Student: The target is late endosomal/lysosomal adaptor and MAPK and MTOR activator 5 from Smittium culicis.

Target sequence: MIHNNDIETEHAFARLCQDRSLSDVLVTTSDSAVIHCKGELFTPPQVSDLTLLAKESCQLLARNSAASQPPAHPNNIRVSVIVNNLNISLTPINDTLFTIASKLPRQN

Starting antibody Fv: VH: EVQLVESGGGLVQPGGSLRLSCAASGFTFSDYAMSWVRQAPGKGPEWVANIYNGGGRRHYVDSVKGRFTISRDNAKNSLYLQMNSLRAEDTAVYYCARRYTFLSYSDYWGQGTLVTVSS VL: DIQMTQSPSSLSASVGDRVTVTCRASEFIHYSLNWYQQKPGKAPKVLIYAADTLYSGVPSRFSGSGSGTDFTLTISSLQPEDFATYYCQQQRRFLGTFGQGTKLEIK

Predicted complex (target, then binder):
């Protein structure tokens, strides 16, 4: 039986794949299992490291929260990394991690 | 109050089958990944299977792949483990556990249900 | 697979003692390390996640430290209810590998 969250993930991936500004789109579980992938930028060790970065970001926010318990899954978290001419964005959505990569525009 | 109650354990012969159930209450079940964790007598815990919030994505430890199936029914707040082709090494207490997906820990566990696989 | 090795396997201590339990991962896991406490006949209870962050309601005498491959759980002043078995668990890859446990007994 397919749950609404899984269907939403499929639709989001499809929309991202249509965006020509994105060279890579990666959807994983919180345990680094690949669900969907477009492009070849990320190796398996890098997928694990990206997942860890997302987890550590969620932990930092939970540690600094005034609430007695963290929420079940992160909300409104986006981690951006700019390396050379690449912009890499990590966004946890519900139980999955969306990682996208694009080339930065030329400065001239 | 968060509660997880396992059922369906028992004595079964090698090659047999059992279906474990876990009834969840006191929280929004569909917001959490769920796991089965087993503990053989005198041993530490062993992760067996995980199912993510939507129910379509699942992970298994290698020793149970092809034999065990984790499933969930979010409308009934229930988690299941279908265990087929049981072996003596599957003998353990089986716990149902709630998992924080990105914080990566299990905070609530059931009381466990004993599965004994013996001739 | 990531192997988790705990030391010591068992430990005897008195109420009021400071105790330390260690956990070593076979490969780098950064901070993806949880600590659980288990009493006989009971399910494990989470104490610490992300190596050093106390779960809500856990007494402040418990603390965690370490990163990478070497991790420590410390109980600053042992209480009678702390006699239990302690497990570490990695959560970097797959859904976790537990250590073999450290049994903490009353001296």
């Amino acid at each position: 039986m397919i749950h609404n969250n899984d269907i939403e993930t499929e639709h989001a991936f499809a929309r991202l794949c249509q965006d020509r500004s994105l060279s890579d789109v990666l959807v994983t579980t919180s345990d680094s299992a690949v669900i969907h992938c477009k492009g070849e930028l990320f190796t398996p060790p890098q997928v694990s490291d990206l997942t860890l970065l997302a987890k550590e970001s969620c932990q930092l926010l939970a540690r600094n929260s005034a609430a007695s318990q963290p929420p079940a899954h992160p909300n409104n978290i986006r981690v951006s990394v700019i390396v050379n001419n690449l912009n890499i964005s990590l966004t946890p959505i519900n139980d999955t991690l969306f990682t996208i990569a694009s080339k930065l525009p030329r400065q001239n | 109050e968060v509660q997880l109650v396992e059922s369906g354990g028992g004595l079964v012969q090698p090659g047999g089958s059992l279906r474990l159930s876990c009834a969840a209450s006191g929280f929004t079940f569909s917001d959490y990944a769920m796991s089965w964790v087993r503990q053989a007598p005198g041993k530490g815990p062993e992760w067996v299977a995980n199912i993510y919030n939507g129910g379509g994505r699942r992970h298994y430890v290698d020793s149970v792949k092809g034999r065990f199936t984790i499933s969930r029914d979010n409308a009934k707040n229930s988690l299941y483990l279908q265990m087929n082709s049981l072996r003596a090494e599957d003998t353990a207490v089986y716990y149902c556990a709630r998992r924080y997906t990105f914080l990566s820990y299990s905070d609530y566990w059931g009381q466990g249900t004993l599965v004994t696989v013996s001739s | 697979d990531i192997q988790m090795t705990q030391s010591p396997s068992s430990l005897s201590a008195s109420v009021g003692d400071r105790v330390t339990v260690t956990c070593r991962a076979s490969e780098f896991i950064h901070y993806s390390l949880n600590w659980y406490q288990q009493k006989p006949g009971k399910a494990p209870k989470v104490l610490i996640y992300a190596a050093d962050t106390l779960y809500s309601g856990v007494p402040s005498r418990f603390s965690g430290s370490g990163s990478g491959t070497d991790f420590t759980l410390t109980i600053s002043s042992l209480q009678p209810e702390d006699f239990a078995t302690y497990y570490c668990q990695q959560q970097r890859r797959f859904l976790g590998t537990f250590g073999q446990g450290t049994k903490l007994e009353i001296k």

Tutor: Every structure and binding outcome here comes from computation, and none is measured.

Student: Numbering sequentially along the heavy chain (HC) and light chain (LC), what about HC Tyr100 to Glu with HC Phe102 to Trp?

Tutor: That design ranks worse. In these CDR-H3 positions, Tyr100 lies against target Pro70 and Ala72, and Phe102 among target Cys58, Pro92 and Leu97. Glutamate may suit such nonpolar neighbours poorly, but the variant cannot be placed reliably.

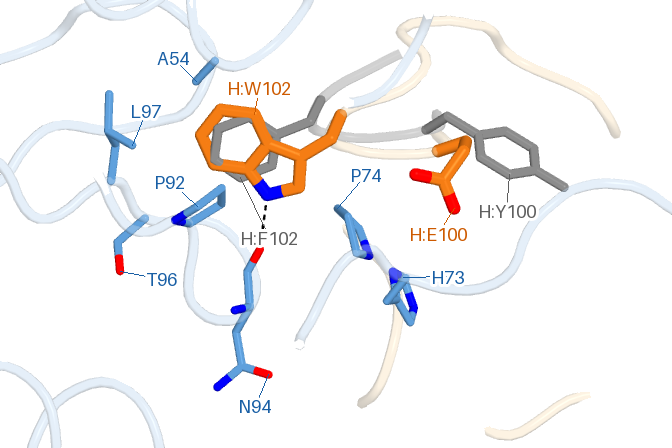
HC Tyr100 to Glu and Phe102 to Trp near target Pro74, Pro92 and Leu97, with old side chains gray, new ones orange and target residues blue. Dashes in these pictures mark polar contacts in a single prediction; only those that persist from model to model count as bonds in the text.

Student: And HC Tyr32 to Leu, HC Tyr52 to Leu and LC His30 to Thr?

Tutor: The calculation strongly disfavors them. The original residues respectively touch target Ala72 and hydrogen-bond to target Asp31 and Glu56. Leucine cannot make Tyr52's bond, though an uncertain pose leaves the cause open.

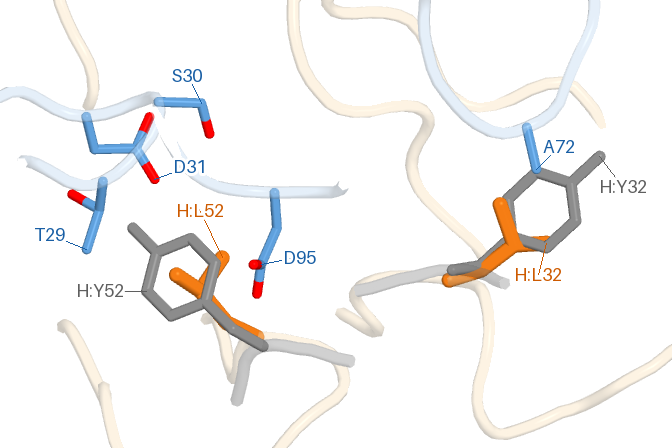
HC Tyr32 to Leu and Tyr52 to Leu near target Asp31, Ala72 and Asp95.

Student: HC Tyr52 to Phe with HC Tyr105 to Leu?

Tutor: It ranks far worse, without a dependable pose. Phenylalanine keeps the CDR-H2 ring but lacks the hydroxyl, which may matter beside target Asp31. Tyr105 only grazes target Pro70, yet could support CDR-H3.

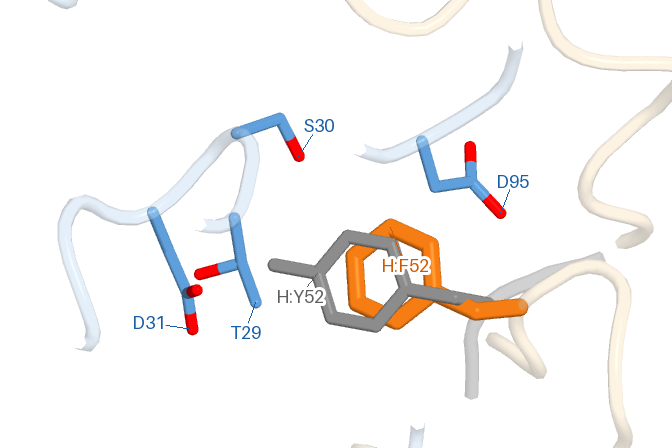
HC Tyr52 to Phe near target Thr29, Asp31 and Asp95.

Student: What about HC Ser104 to Thr and LC His30 to Tyr?

Tutor: Far worse in rank. Ser104 hydrogen-bonds to target Lys55, and His30 of CDR-L1 to neighbouring Glu56. Bulkier replacements might crowd that helix, but their placement is unresolved.

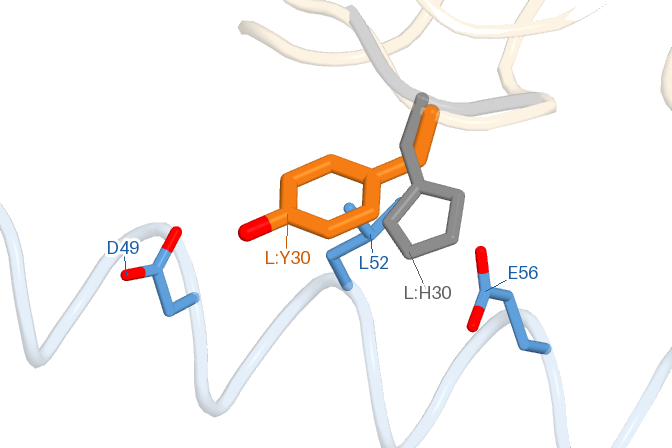
LC His30 to Tyr, laid onto the parent's pose, near target Asp49, Leu52 and Glu56.

Student: HC Asp31 to Phe, HC Tyr32 to Leu and LC Tyr31 to Asn?

Tutor: These are heavily disfavored. The original residues have modest contacts with target Ala72, His73 and Glu56, and no trustworthy new pose emerges, so contacts do not explain the drop.

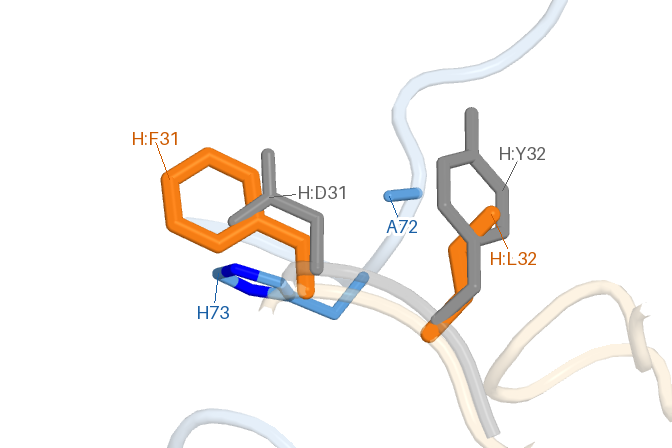
HC Asp31 to Phe and Tyr32 to Leu, laid onto the parent's pose, near target Ala72 and His73.

Student: HC Gly55 to Tyr, HC Thr101 to Pro and HC Phe102 to Trp?

Tutor: This ranks better and becomes the parent sequence. Where glycine only brushes target Asp6, Tyr55 hydrogen-bonds to Asp6 and Glu10 and covers Thr9 and Ile35. Pro101 gives up a backbone bond to target Ser30, rests against Pro74 and Asn94, and may stiffen CDR-H3. Trp102 reaches target Thr51, Ala54 and Lys55 and bonds to the Asn94 backbone, which phenylalanine's ring cannot do. The pose shifts too, so credit cannot be divided.

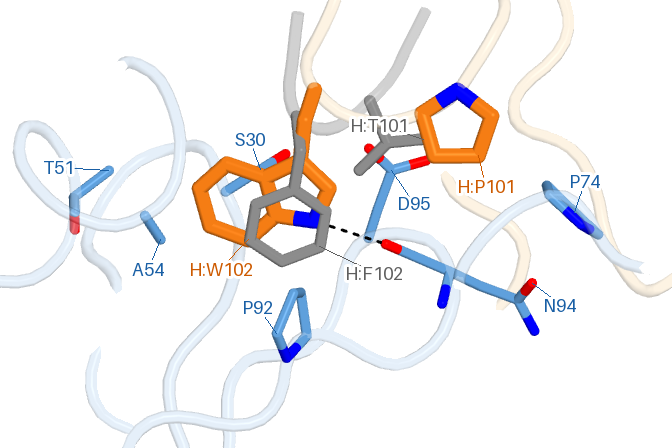
HC Thr101 to Pro and Phe102 to Trp near target Thr51, Ala54, Pro74 and Asn94.

Student: Then HC Tyr55 to Leu with LC Ser32 to Asp?

Tutor: The calculation disfavors it. Leu55 still touches target Asp6 and Ile35 but loses Thr9 and the Glu10 hydrogen bond. Asp32 keeps serine's bond to target Gln59 and adds a salt bridge to Lys55, apparently too little to compensate.

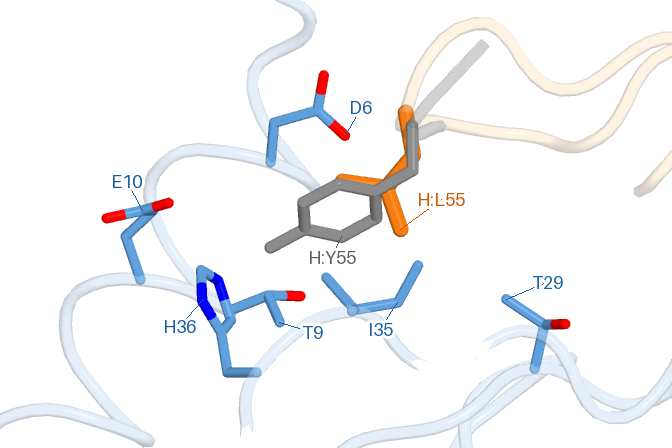
HC Tyr55 to Leu near target Asp6, Thr9, Glu10 and Ile35.

Student: HC Asn53 to Gly and HC Gly54 to Val?

Tutor: The pair ranks better and is carried forward. These CDR-H2 positions only skim the target before and after, though valine extends toward target Thr29 and Thr96. Elsewhere, HC Asp31 gains a hydrogen bond to target Asn5. Moving the flexible glycine may let the loop settle differently.

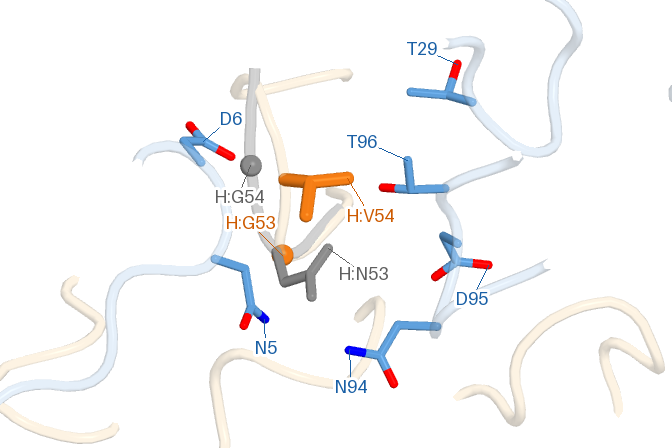
HC Asn53 to Gly and Gly54 to Val near target Asn5, Asp6, Thr29 and Thr96.

Student: HC His59 to Ser with HC Tyr100 to Glu?

Tutor: That ranks far worse. Serine loses histidine's hydrogen bond to target Asp31. Glutamate loses tyrosine's packing against target Pro71 and Pro74 and its bond to the Asn75 backbone. Prolines probably suit a flat ring better than a charge.

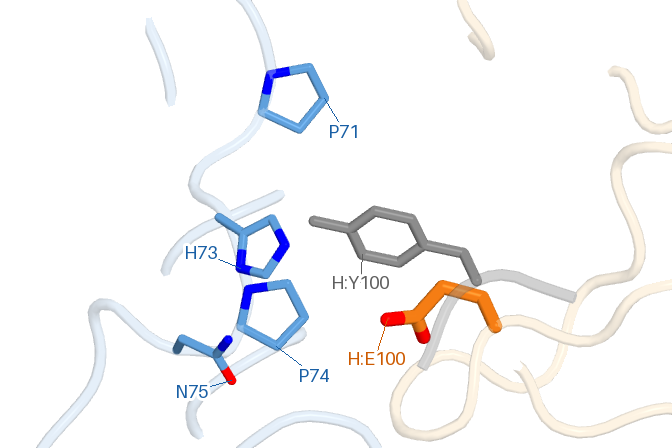
HC Tyr100 to Glu near target Pro71, Pro74 and Asn75.

Student: HC Trp102 to Leu and LC Thr53 to Tyr?

Tutor: They are strongly disfavored, and the pose is uncertain. Leucine probably underfills tryptophan's pocket and cannot replace its bond to target Asn94. Thr53 only grazes target Ala62 and Arg63, and tyrosine's effect there is unknown.

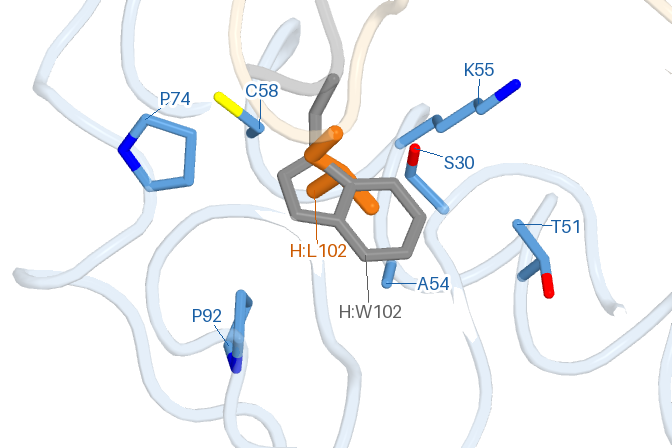
HC Trp102 to Leu near target Thr51, Ala54, Cys58 and Pro92.

Student: HC Thr28 to Ala, HC Tyr55 to Ile and HC Trp102 to Phe?

Tutor: The design ranks far worse. Ala28 loses faint contacts with target His3 and His73. Ile55 keeps only target Ile35, abandoning the helix around Glu10. Phe102 stays in the pocket but loses target Thr51 and the Asn94 bond, despite a new backbone bond to Asp95.

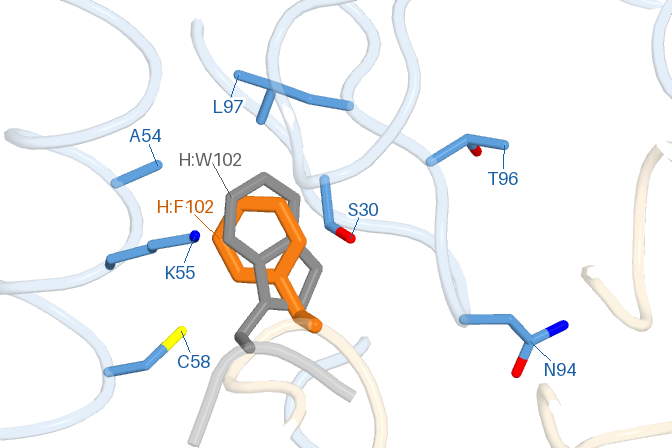
HC Trp102 to Phe near target Ala54, Cys58, Asn94 and Leu97.

Student: What if HC Tyr55 to Gly accompanies HC Trp102 to Phe?

Tutor: It too is heavily disfavored. Glycine merely brushes target Asp6, and phenylalanine again lacks Thr51 and the Asn94 bond. HC Pro101 remains, suggesting that at least one of the two larger rings matters in this parent sequence.

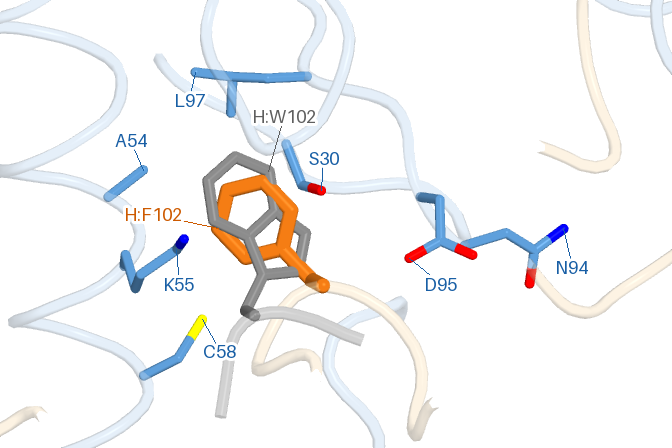
HC Trp102 to Phe near target Ser30, Lys55, Asn94 and Asp95.

Student: HC Tyr52 to Arg with LC Ala50 to Gly?

Tutor: Far worse in rank, although arginine forms salt bridges with target Asp31 and Asp95. It loses tyrosine's contact with target Thr29 and its bond to the Asp31 backbone, while Gly50 loosens contact with target Gln59. Complementary charge may not make up for lost fit.

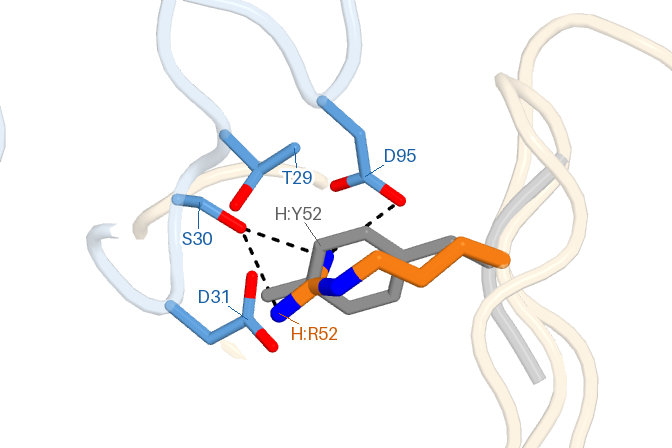
HC Tyr52 to Arg near target Thr29, Asp31 and Asp95.

Student: HC Leu103 to Gln and LC Ser32 to Gly?

Tutor: The calculation strongly disfavors them. Glutamine trades leucine's packing against target Cys58 and Gln59 for a bond to the Cys58 backbone, and glycine drops serine's bond to Gln59. Both plausibly loosen the modelled hold on this helix.

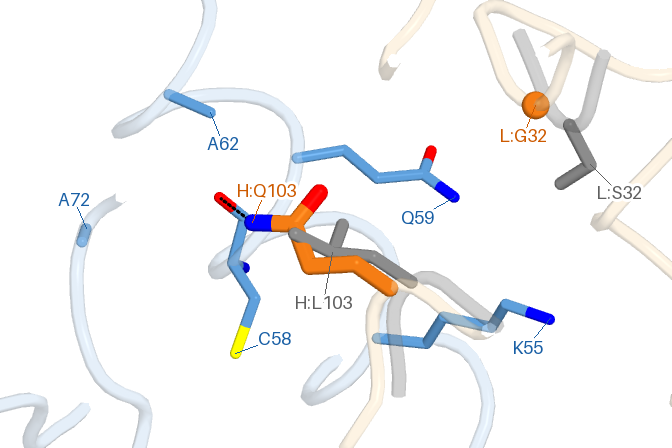
HC Leu103 to Gln and LC Ser32 to Gly near target Cys58 and Gln59.

Student: HC Tyr52 to Trp and LC Tyr49 to Asp?

Tutor: This ranks far worse. Tryptophan keeps a bond to target Ser30 but, like arginine, loses Thr29 and the Asp31 backbone bond. In the framework, Asp49 gives up tyrosine's contact with target Ala62. Either replacement could be responsible.

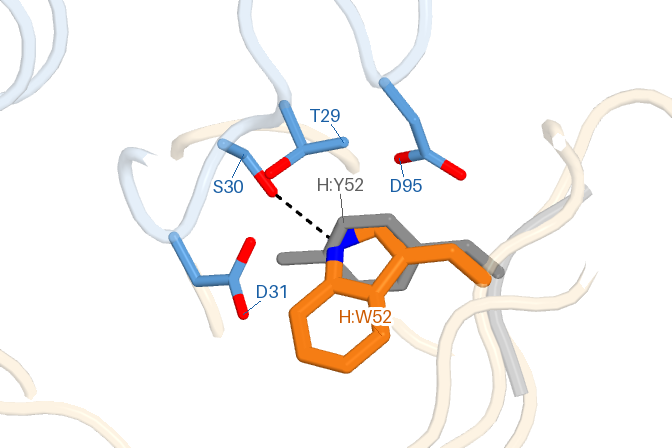
HC Tyr52 to Trp near target Thr29, Ser30 and Asp31.

Student: HC Ser106 to Tyr with LC Thr53 to Val?

Tutor: The calculation favors it, and both are kept. Valine swaps threonine's hydroxyl for a methyl, turning faint CDR-L2 contact with target Ala62 and Arg63 into closer packing. Neither residue at HC 106 steadily touches the target, so any effect there is probably indirect. HC Tyr52 loses its Thr29 contact and Asp31 backbone bond here too, so those losses alone cannot explain the earlier drops.

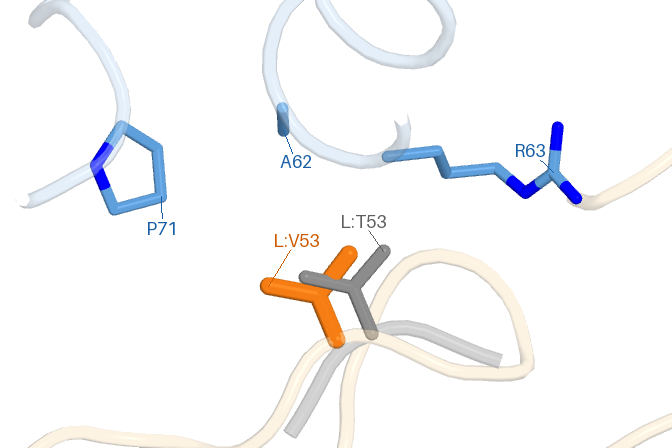
LC Thr53 to Val near target Ala62, Arg63 and Pro71.

Student: Which design is best overall?

Tutor: That last one, which ranks far better than the start and has a confidently predicted interface: VH: EVQLVESGGGLVQPGGSLRLSCAASGFTFSDYAMSWVRQAPGKGPEWVANIYGVYGRRHYVDSVKGRFTISRDNAKNSLYLQMNSLRAEDTAVYYCARRYPWLSYYDYWGQGTLVTVSS VL: DIQMTQSPSSLSASVGDRVTVTCRASEFIHYSLNWYQQKPGKAPKVLIYAADVLYSGVPSRFSGSGSGTDFTLTISSLQPEDFATYYCQQQRRFLGTFGQGTKLEIK

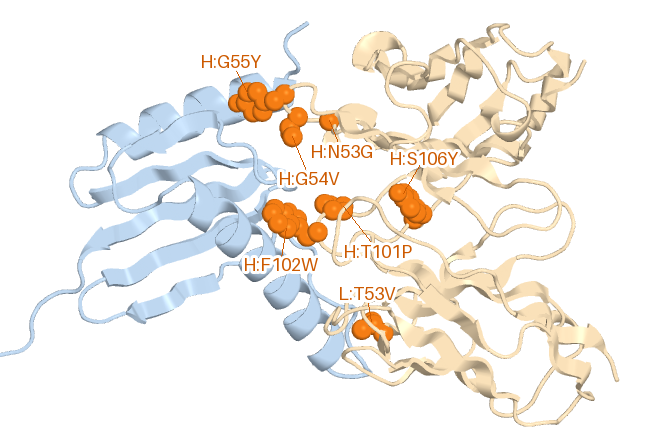
The final complex, with the target pale blue, the binder pale orange and side chains differing from the start as orange spheres.

Student: So what does this target want?

Tutor: The predictions favor large rings that also hydrogen-bond: HC Trp102 between target Ala54, Cys58, Pro92 and Leu97, and HC Tyr55 beside target Glu10 and Ile35. They favor keeping HC Tyr100 against the Pro74 loop, and HC Tyr52, Arg57 and His59 around target Asp31. Along the target helix from Lys55 to Arg63, they favor nonpolar HC Leu103 and LC Val53, hydrogen bonds from LC Ser32 and Gln91, and salt bridges from LC Asp52 and Arg92.

They disfavor designs that shrink HC Tyr55 or Trp102, replace HC Tyr52, put glutamate at HC 100 or trade packing for polar contacts. Since replacements always come in groups, each single-position preference remains an inference.